The target is a carboxypeptidase regulatory-like domain-containing protein from Gemmataceae: MRVRLAYVLIAVWACSALGCGSSGPEKFPVIGTVTVNGKPAPLVRVQFRHADQSLPGNLKTPVGMTDESGTFHLSTTGDKDGAVAGEYTVTFEWMSGNDLGAWDKLGGKFAKPETSTFKVRVDPKANALPPFEITVPEAAIVTRPSRPQ

The starting design is a 71-residue minibinder: DERSITIFVDGTPSRAALERFRRAIDEGRASINLVFREGGWNRLVRFTPAQVRENRRFFRALYRRLARRAQ

Folding the sequences together gives this model.
């Protein structure tokens, strides 16, 4: 077992003791898809960041992960509960696998909201978003990093 | 039938979500996404069915903590 897995379990347990989240405004279902170079990309961690920074922290950062078809459902405070309506900037990490040794195959290039060109609106209804299309040179896809930092 | 369930570890899941979580742990056939706050962000970590089965004591302890929070 890698030290990083044990660390994650400790972090999860510690965070579970804090318990300071609360319910909030109505959320609306959001489903989307992600492609890389025209192909559905599984294991993409998709992060949304709400433009209204006065919202409570949990409501500002809906998250999802793509399945084998490249499809994700947003979760804000519960499983697939969607997101608060509004404008969002979207970031992506294309995970190499399911463990803590996994890396972002996109090399962090799409992981910063400050440089993201992916913006989307969540409407106060069920949302099926247009596909997110990521295009990168094949040589820029990280197949296996060298030793960490 | 989704092959995963997402649990926010610092939240209060609904009674239905807790039941789905308990069943996912016991059956060991679905992935579980745990979401926790780190550095002001939500960090999602996916546990495969094998990883869930290998760590059942942890997941059951987490379930009990969340269930107490929800009543």
């Amino acid at each position: 077992m890698r030290v990083r897995l044990a660390y994650v379990l400790i972090a999860v347990w510690a965070c579970s003791a804090l318990g300071c989240g609360s319910s909030g405004p109505e959320k609306f279902p959001v489903i989307g898809t992600v492609t890389v170079n025209g192909k559905p990309a599984p294991l993409v961690r998709v992060q949304f960041r709400h433009a209204d920074q006065s919202l409570p922290g949990n409501l500002k950062t809906p998250v999802g992960m793509t399945d084998e078809s490249g499809t994700f459902h947003l979760s804000t405070t519960g499983d697939k509960d969607g997101a608060v309506a509004g404008e969002y900037t979207v970031t992506f990490e294309w995970m190499s696998g399911n463990d803590l040794g996994a890396w972002d195959k996109l090399g962090g290039k799409f992981a910063k909201p400050e440089t993201s060109t992916f913006k989307v609106r969540v409407d106060p209804k069920a949302n099926a978003l247009p596909p997110f299309e990521i295009t990168v040179p094949e040589a820029a896809i990280v197949t296996r990093p060298s030793r960490p930092q | 039938d989704e092959r995963s369930i997402t649990i926010f570890v610092d939240g209060t899941p609904s009674r239905a979500a807790l039941e789905r979580f308990r069943r996912a742990i016991d059956e060991g056939r679905a992935s579980i996404n745990l979401v926790f706050r780190e550095g002001g962000w939500n960090r999602l970590v996916r546990f495969t069915p094998a990883q869930v089965r290998e760590n059942r004591r942890f997941f059951r302890a987490l379930y009990r903590r969340l269930a107490r929070r929800a009543q």

The site on the target spans strand residues including Arg45, Gln47 and Val63 to Thr66, helical Gly57 and Asn58, and loops carrying Thr61, Ser75 to Lys80 and Asn98. The starting design also touches a hydrophobic stretch near the target's N terminus. All structures and binding effects here are computed, not measured. Every edit is to the binder and is judged against the working design, the best one so far.

Round 1. Which is predicted to bind more strongly, the working design or a variant with Phe8Lys, Gln51Glu and Arg56Asp?

Prediction: The working design, by far. Binder Phe8, on the first strand, lies against target Ser75 to Gly78. On the second helix, Gln51 grazes target Asn98 and Asp99, while Arg56 has no lasting contact. The variant cannot be placed reliably. Trading a well-packed ring for a charge is a plausible cause, but the three edits cannot be separated.

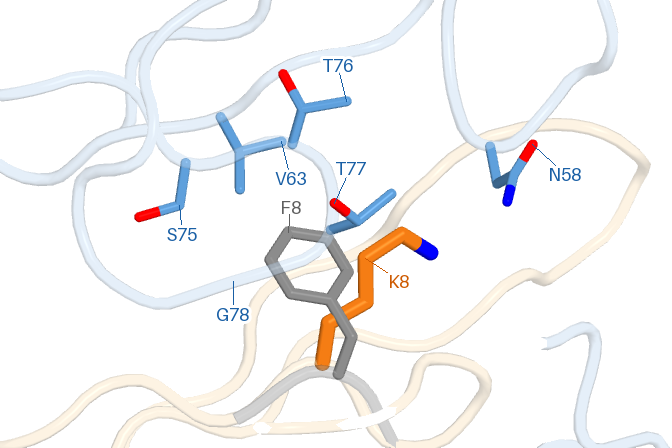
Phe8Lys near target Val63 and Ser75 to Gly78, with the old side chain gray, the new one orange and target residues blue. Only one of the repeated predictions is pictured each time, with dashes for its possible hydrogen bonds; the text follows the consensus of the predictions, so the two can differ.

Round 2. Does a variant with Glu2Asp, Phe36Tyr and Arg37Thr retain less predicted affinity?

Prediction: Yes, it retains less. Binder position 2 brushes target Lys80 either way, and Tyr36, on the second strand, keeps the phenylalanine's contacts with target Ala11, Val12 and Cys15. The shorter Thr37 loses the arginine's hydrogen bond to target Asn58, which may account for the decline.

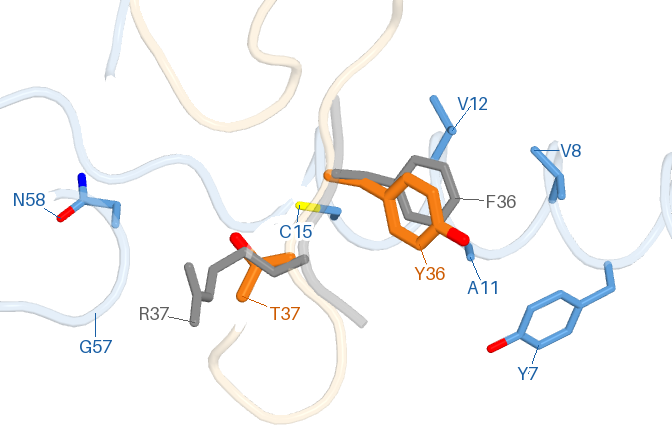
Phe36Tyr and Arg37Thr near target Ala11, Val12, Cys15 and Asn58.

Round 3. Does Ala70Leu improve predicted binding?

Prediction: No, it is roughly neutral. At the end of the binder's second helix, neither side chain holds on to the target. A backbone hydrogen bond appears between binder Asn42 and target Gln47 without evident benefit, and the edit is not kept.

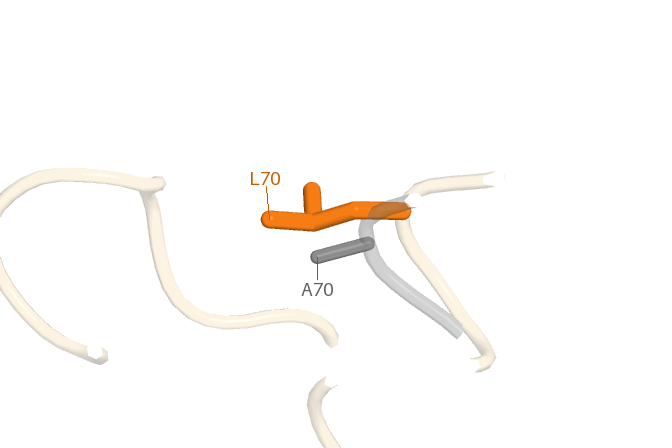
Ala70Leu, with no target residue near enough to draw.

Round 4. Rank Phe8Leu against the working design: which is expected to bind more strongly?

Prediction: The working design, by a wide margin. With leucine replacing the ring that rests on target Ser75 to Gly78, no dependable binding position emerges. Leucine is hydrophobic too, so this loop probably needs the broad, flat face of phenylalanine more than hydrophobicity as such.

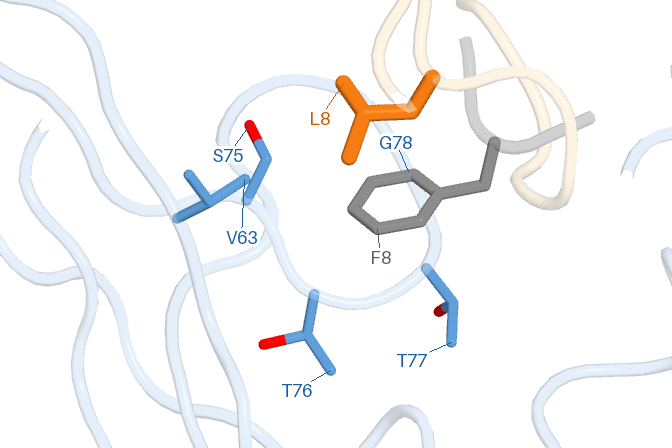
Phe8Leu beside target Val63 and Ser75 to Gly78.

Round 5. Is Leu44Trp expected to lower affinity?

Prediction: Yes, it lowers it. Binder Leu44, on the third strand, makes a backbone hydrogen bond to target Arg45 and sits against Val63, Gly64 and Met65. Tryptophan touches Arg45, Val63 and Met65 but loses the bond and the Gly64 contact. Its bulk may push the strands out of alignment, and new hydrogen bonds from binder Arg37 do not compensate.

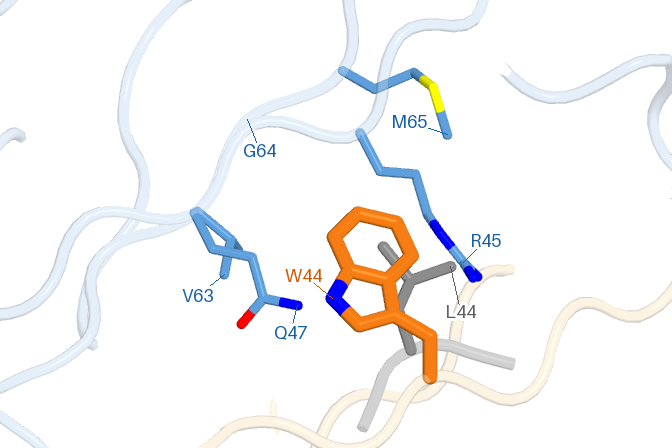
Leu44Trp near target Arg45 and Val63 to Met65, with the old binder laid onto the new pose.

Round 6. Do Ser4Glu, Ala17Asp and Trp41Arg together improve predicted binding?

Prediction: Yes. Binder Glu4 keeps the serine's backbone hydrogen bond to target Lys80. On the first helix, Asp17 gains a hydrogen bond to the backbone of target Asp79, though it brings like charges together. On the third strand, Arg41 only skims target Gln47, where tryptophan leaned on Gln47, Arg49 and Pro113. Binder Phe8 now also reaches target Val63. No single edit can be credited, and all three enter the working design.

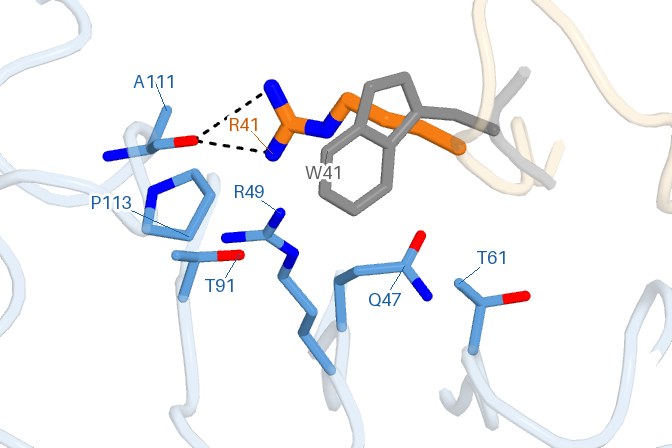
Trp41Arg near target Gln47, Arg49 and Pro113.

Round 7. Which is predicted to bind more strongly, Asp10Asn or the working design?

Prediction: Neither; they look equivalent. Binder Asp10, in a loop, has only glancing contacts. Asparagine, which can donate hydrogen bonds, bonds to the backbone of target Cys15 and Leu18, and its own backbone pairs with Cys20. Meanwhile binder Val9 leaves target Val12 and Cys15, so gains and losses may cancel. Asp10 stays.

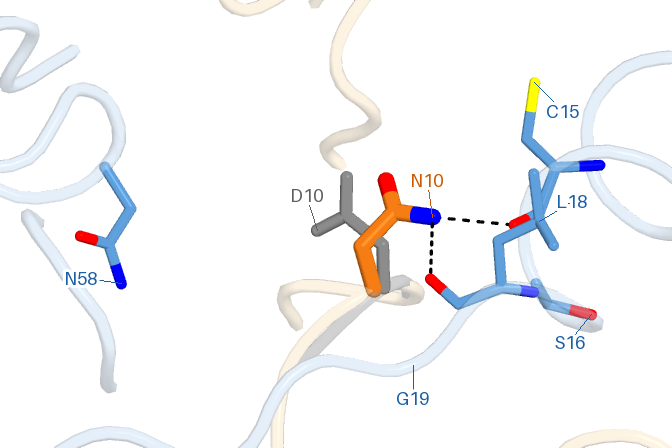
Asp10Asn near target Cys15, Leu18 and Gly19.

Round 8. Does the Phe8Glu variant retain less predicted affinity?

Prediction: Yes, far less. The ring's packing on target Val63 and Ser75 to Gly78 gives way to a complex with no reliable arrangement. Glutamate lacks the flat surface, and burying its charge here would probably be costly as well.

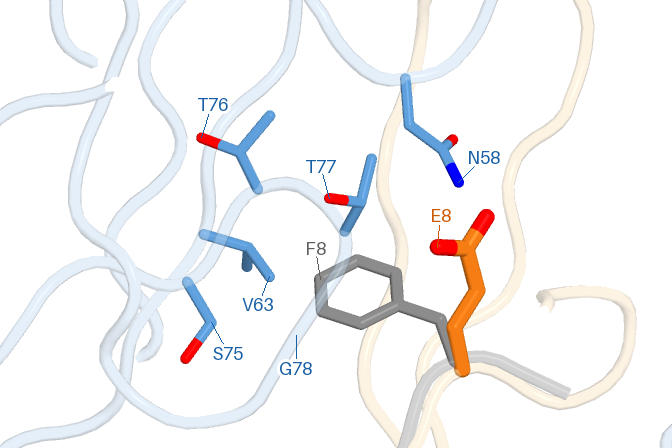
Phe8Glu near target Val63 and Ser75 to Gly78, with the variant laid onto the earlier design's pose.

Round 9. Do Ile5Thr, Val9Ala and Arg37Glu improve predicted binding?

Prediction: No, they make it worse. Binder Thr5 hydrogen-bonds to target Asp79, where isoleucine simply packed. Ala9 gives up the valine's contacts with target Val12, Cys15 and Ser16. Glu37 loses the arginine's hold on target Gly57 and Asn58, including a hydrogen bond to the Gly57 backbone. The bond from binder Glu4 to target Lys80 also goes. As in round 2, replacing Arg37 accompanies a decline, but other edits again share the suspicion.

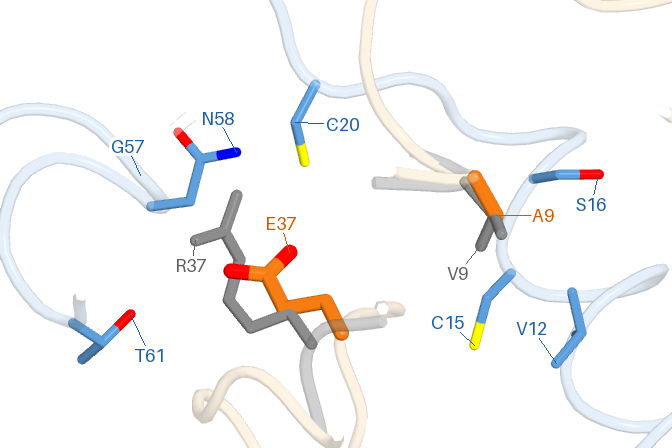
Arg37Glu and Val9Ala near target Val12, Cys15, Ser16, Gly57 and Asn58.

Round 10. Rank Ile5Tyr, Val9His and Leu44Gln together against the working design: which is expected to bind more strongly?

Prediction: The working design. Binder Tyr5 still rests on target Asp79, but His9 finds no steady partner. Gln44 touches target Val63 and hydrogen-bonds to the Gly64 backbone, while losing Met65 and the backbone bond to Arg45. The binder shifts, and its Asp17 lets go of target Asp79. Both replacements for Leu44 lose the same bond to Arg45, suggesting that leucine's fit supports it, though this round does not isolate that edit.

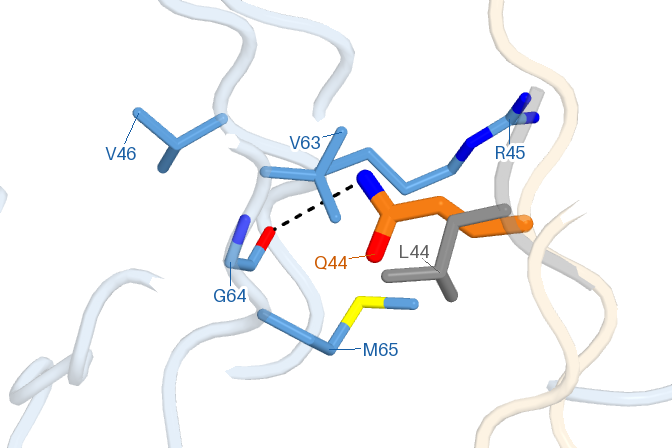
Leu44Gln beside target Arg45 and Val63 to Met65.

Round 11. Is Phe8Thr expected to lower affinity?

Prediction: Yes, it retains less. Threonine touches target Thr77 and hydrogen-bonds to the Thr76 backbone, but covers much less than the ring. Binder Thr12 gains a backbone bond to target Thr77, while Glu4 loses its bond to target Lys80. The new polar contacts may explain why the loss is milder than with leucine or glutamate.

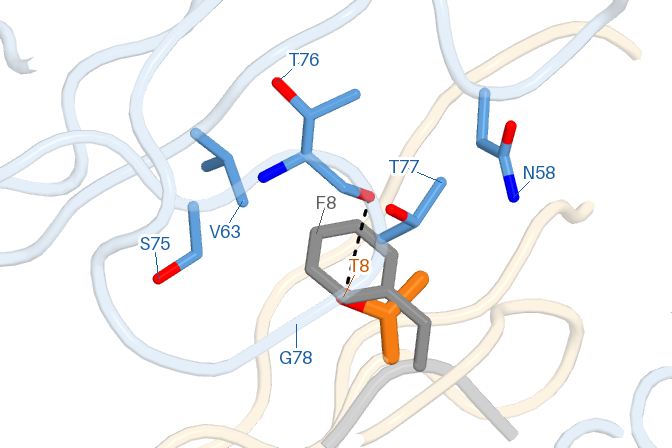
Phe8Thr beside target Thr76, Thr77 and their neighbors.

Round 12. Do Phe8Lys, Val9Ser and Asp17Glu improve predicted binding?

Prediction: No, they make it far worse. The edits replace the binder's ring, the valine that touches target Val12, Cys15 and Ser16, and the aspartate bonded to target Asp79. No trustworthy placement remains. Since losing Phe8 alone can do this, the round says little about the other edits.

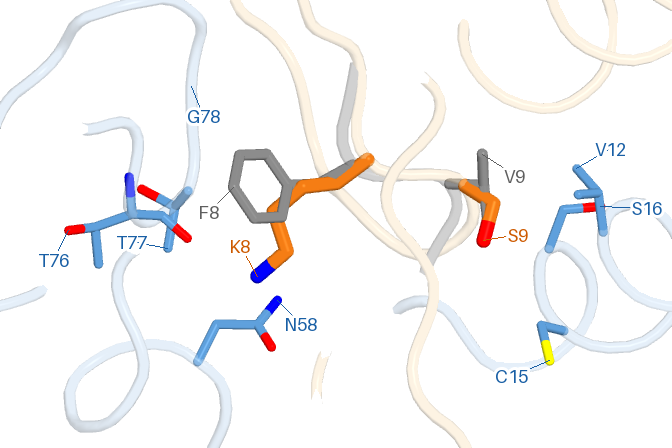
Val9Ser and Phe8Lys near target Val12, Cys15, Ser16 and Thr76 to Gly78, with the variant laid onto the earlier design's pose.

Round 13. Which is predicted to bind more strongly, Ile5Val or the working design?

Prediction: Neither; they come out alike. Both side chains are branched, suit a strand and lie against target Asp79, so isoleucine's extra carbon seems dispensable. The working design keeps Ile5.

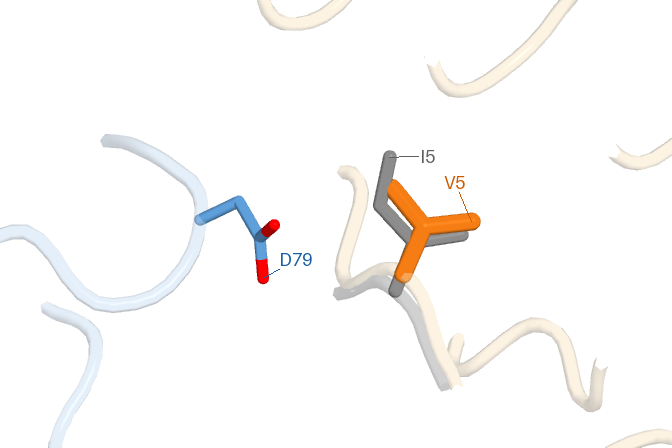
Ile5Val beside target Asp79.

Round 14. Does the Ala61Val variant retain less predicted affinity?

Prediction: No, it holds more. Binder Ala61, on the second helix, touches target Trp13, whereas valine has no persistent target contact. The binder shifts: its Val9 leaves target Val12, Cys15 and Ser16, and its Asn42 settles against target Val63. The contacts at position 61 do not explain the gain, which may come from the repositioning. Val61 joins the working design.

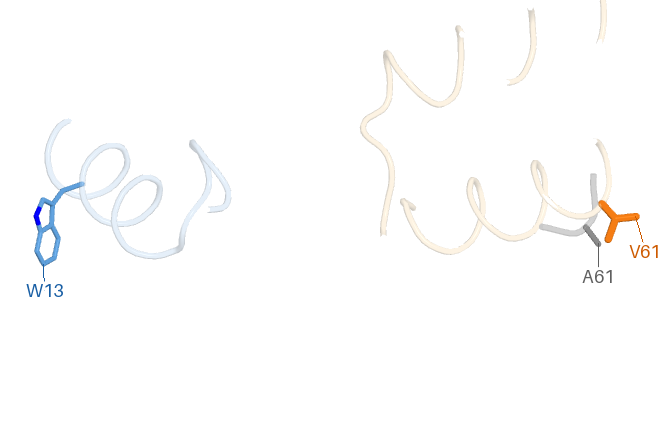
Ala61Val near target Trp13.

Round 15. Do Phe21Leu, Val61Ala and Ala70Leu improve predicted binding?

Prediction: No, they weaken it. None of these helical binder positions has a steady target contact before or after, yet the binder moves. Undoing the previous round's edit is a reasonable suspect, although direct contacts offer no explanation.

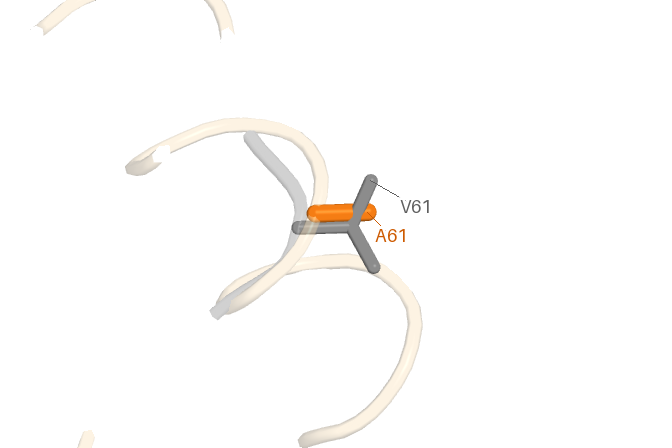
Val61Ala, with no target residue close enough to show.

Round 16. Rank Gln51Leu against the working design: which is expected to bind more strongly?

Prediction: The working design, by a large margin. Binder Gln51 now hydrogen-bonds to the backbone of target Asn98. Leucine's side chain cannot do so and merely brushes Asn98 and Leu100. The binder shifts, its Asn42 leaving target Val63 and its Val9 returning to target Val12 and Cys15. The glutamine's amide appears to anchor this edge of the interface.

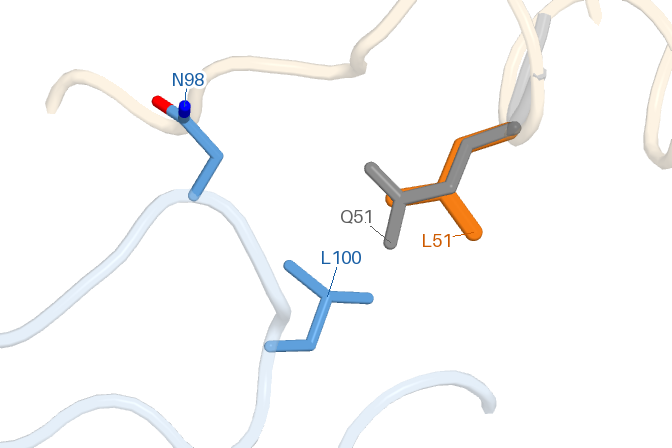
Gln51Leu near target Asn98 and Leu100, with the old binder laid onto the new pose.

Round 17. Is Phe21Leu expected to lower affinity?

Prediction: No, it retains about the same. Neither residue at this first-helix position engages the target, and new hydrogen bonds from binder Arg37 and Asn42 to target Asn58 bring no clear gain. This makes Phe21Leu an unlikely sole cause of the loss in round 15. The edit is not kept.

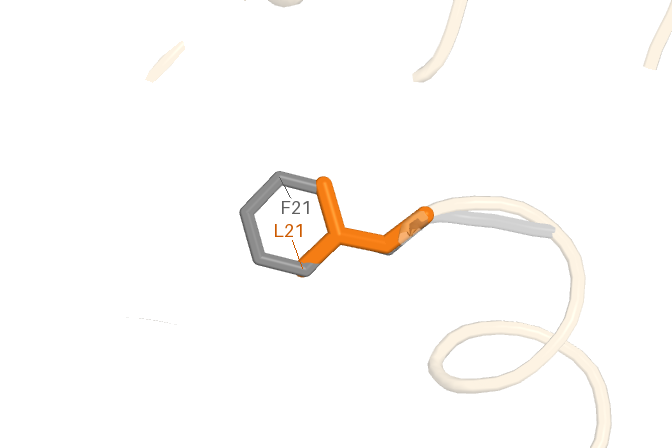
Phe21Leu, with the old binder laid onto the new pose and no target residue within drawing range.

The best design carries Ser4Glu, Ala17Asp, Trp41Arg and Ala61Val, and is predicted to bind far better than the start, with a confidently modelled interface: DEREITIFVDGTPSRADLERFRRAIDEGRASINLVFREGGRNRLVRFTPAQVRENRRFFRVLYRRLARRAQ

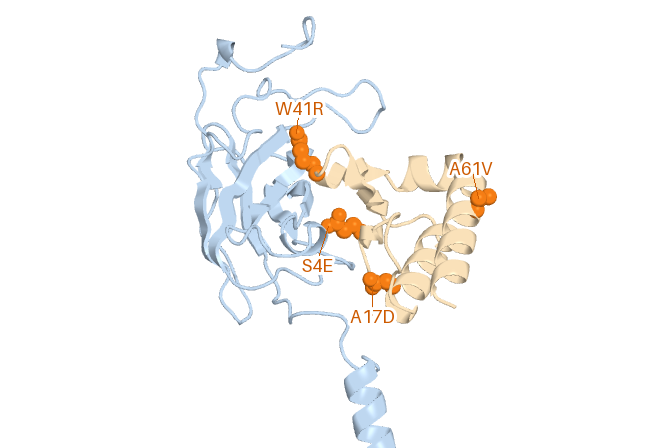
The final complex, with the target pale blue, the binder pale orange and the side chains that differ from the start as orange spheres.

The predictions favor a binder whose first strand follows the target's Ser75 to Lys80 loop, with Phe8 laying its ring across that loop and Val63. Binder positions 4 and 6 supply backbone hydrogen bonds, position 5 accepts isoleucine or valine, and Arg20 forms a salt bridge with target Asp79. On the third strand, they favor a medium-sized hydrophobic Leu44 against target Val63 to Met65, its backbone bonded to Arg45, while the binder's polar Asn42 and long Arg37 reach target Thr61. Binder Gln51 offers an amide to the backbone of target Asn98.

They also favor Glu4, Asp17 and Arg41 as a set, and Val61 for reasons that appear indirect. Steady contact with the target's N-terminal stretch is absent from the final model and seems dispensable. The predictions argue against aliphatic, small polar or charged substitutes for Phe8, against extra bulk at 44 and against leucine at 51, and more tentatively against glutamine at 44 or replacing Arg37.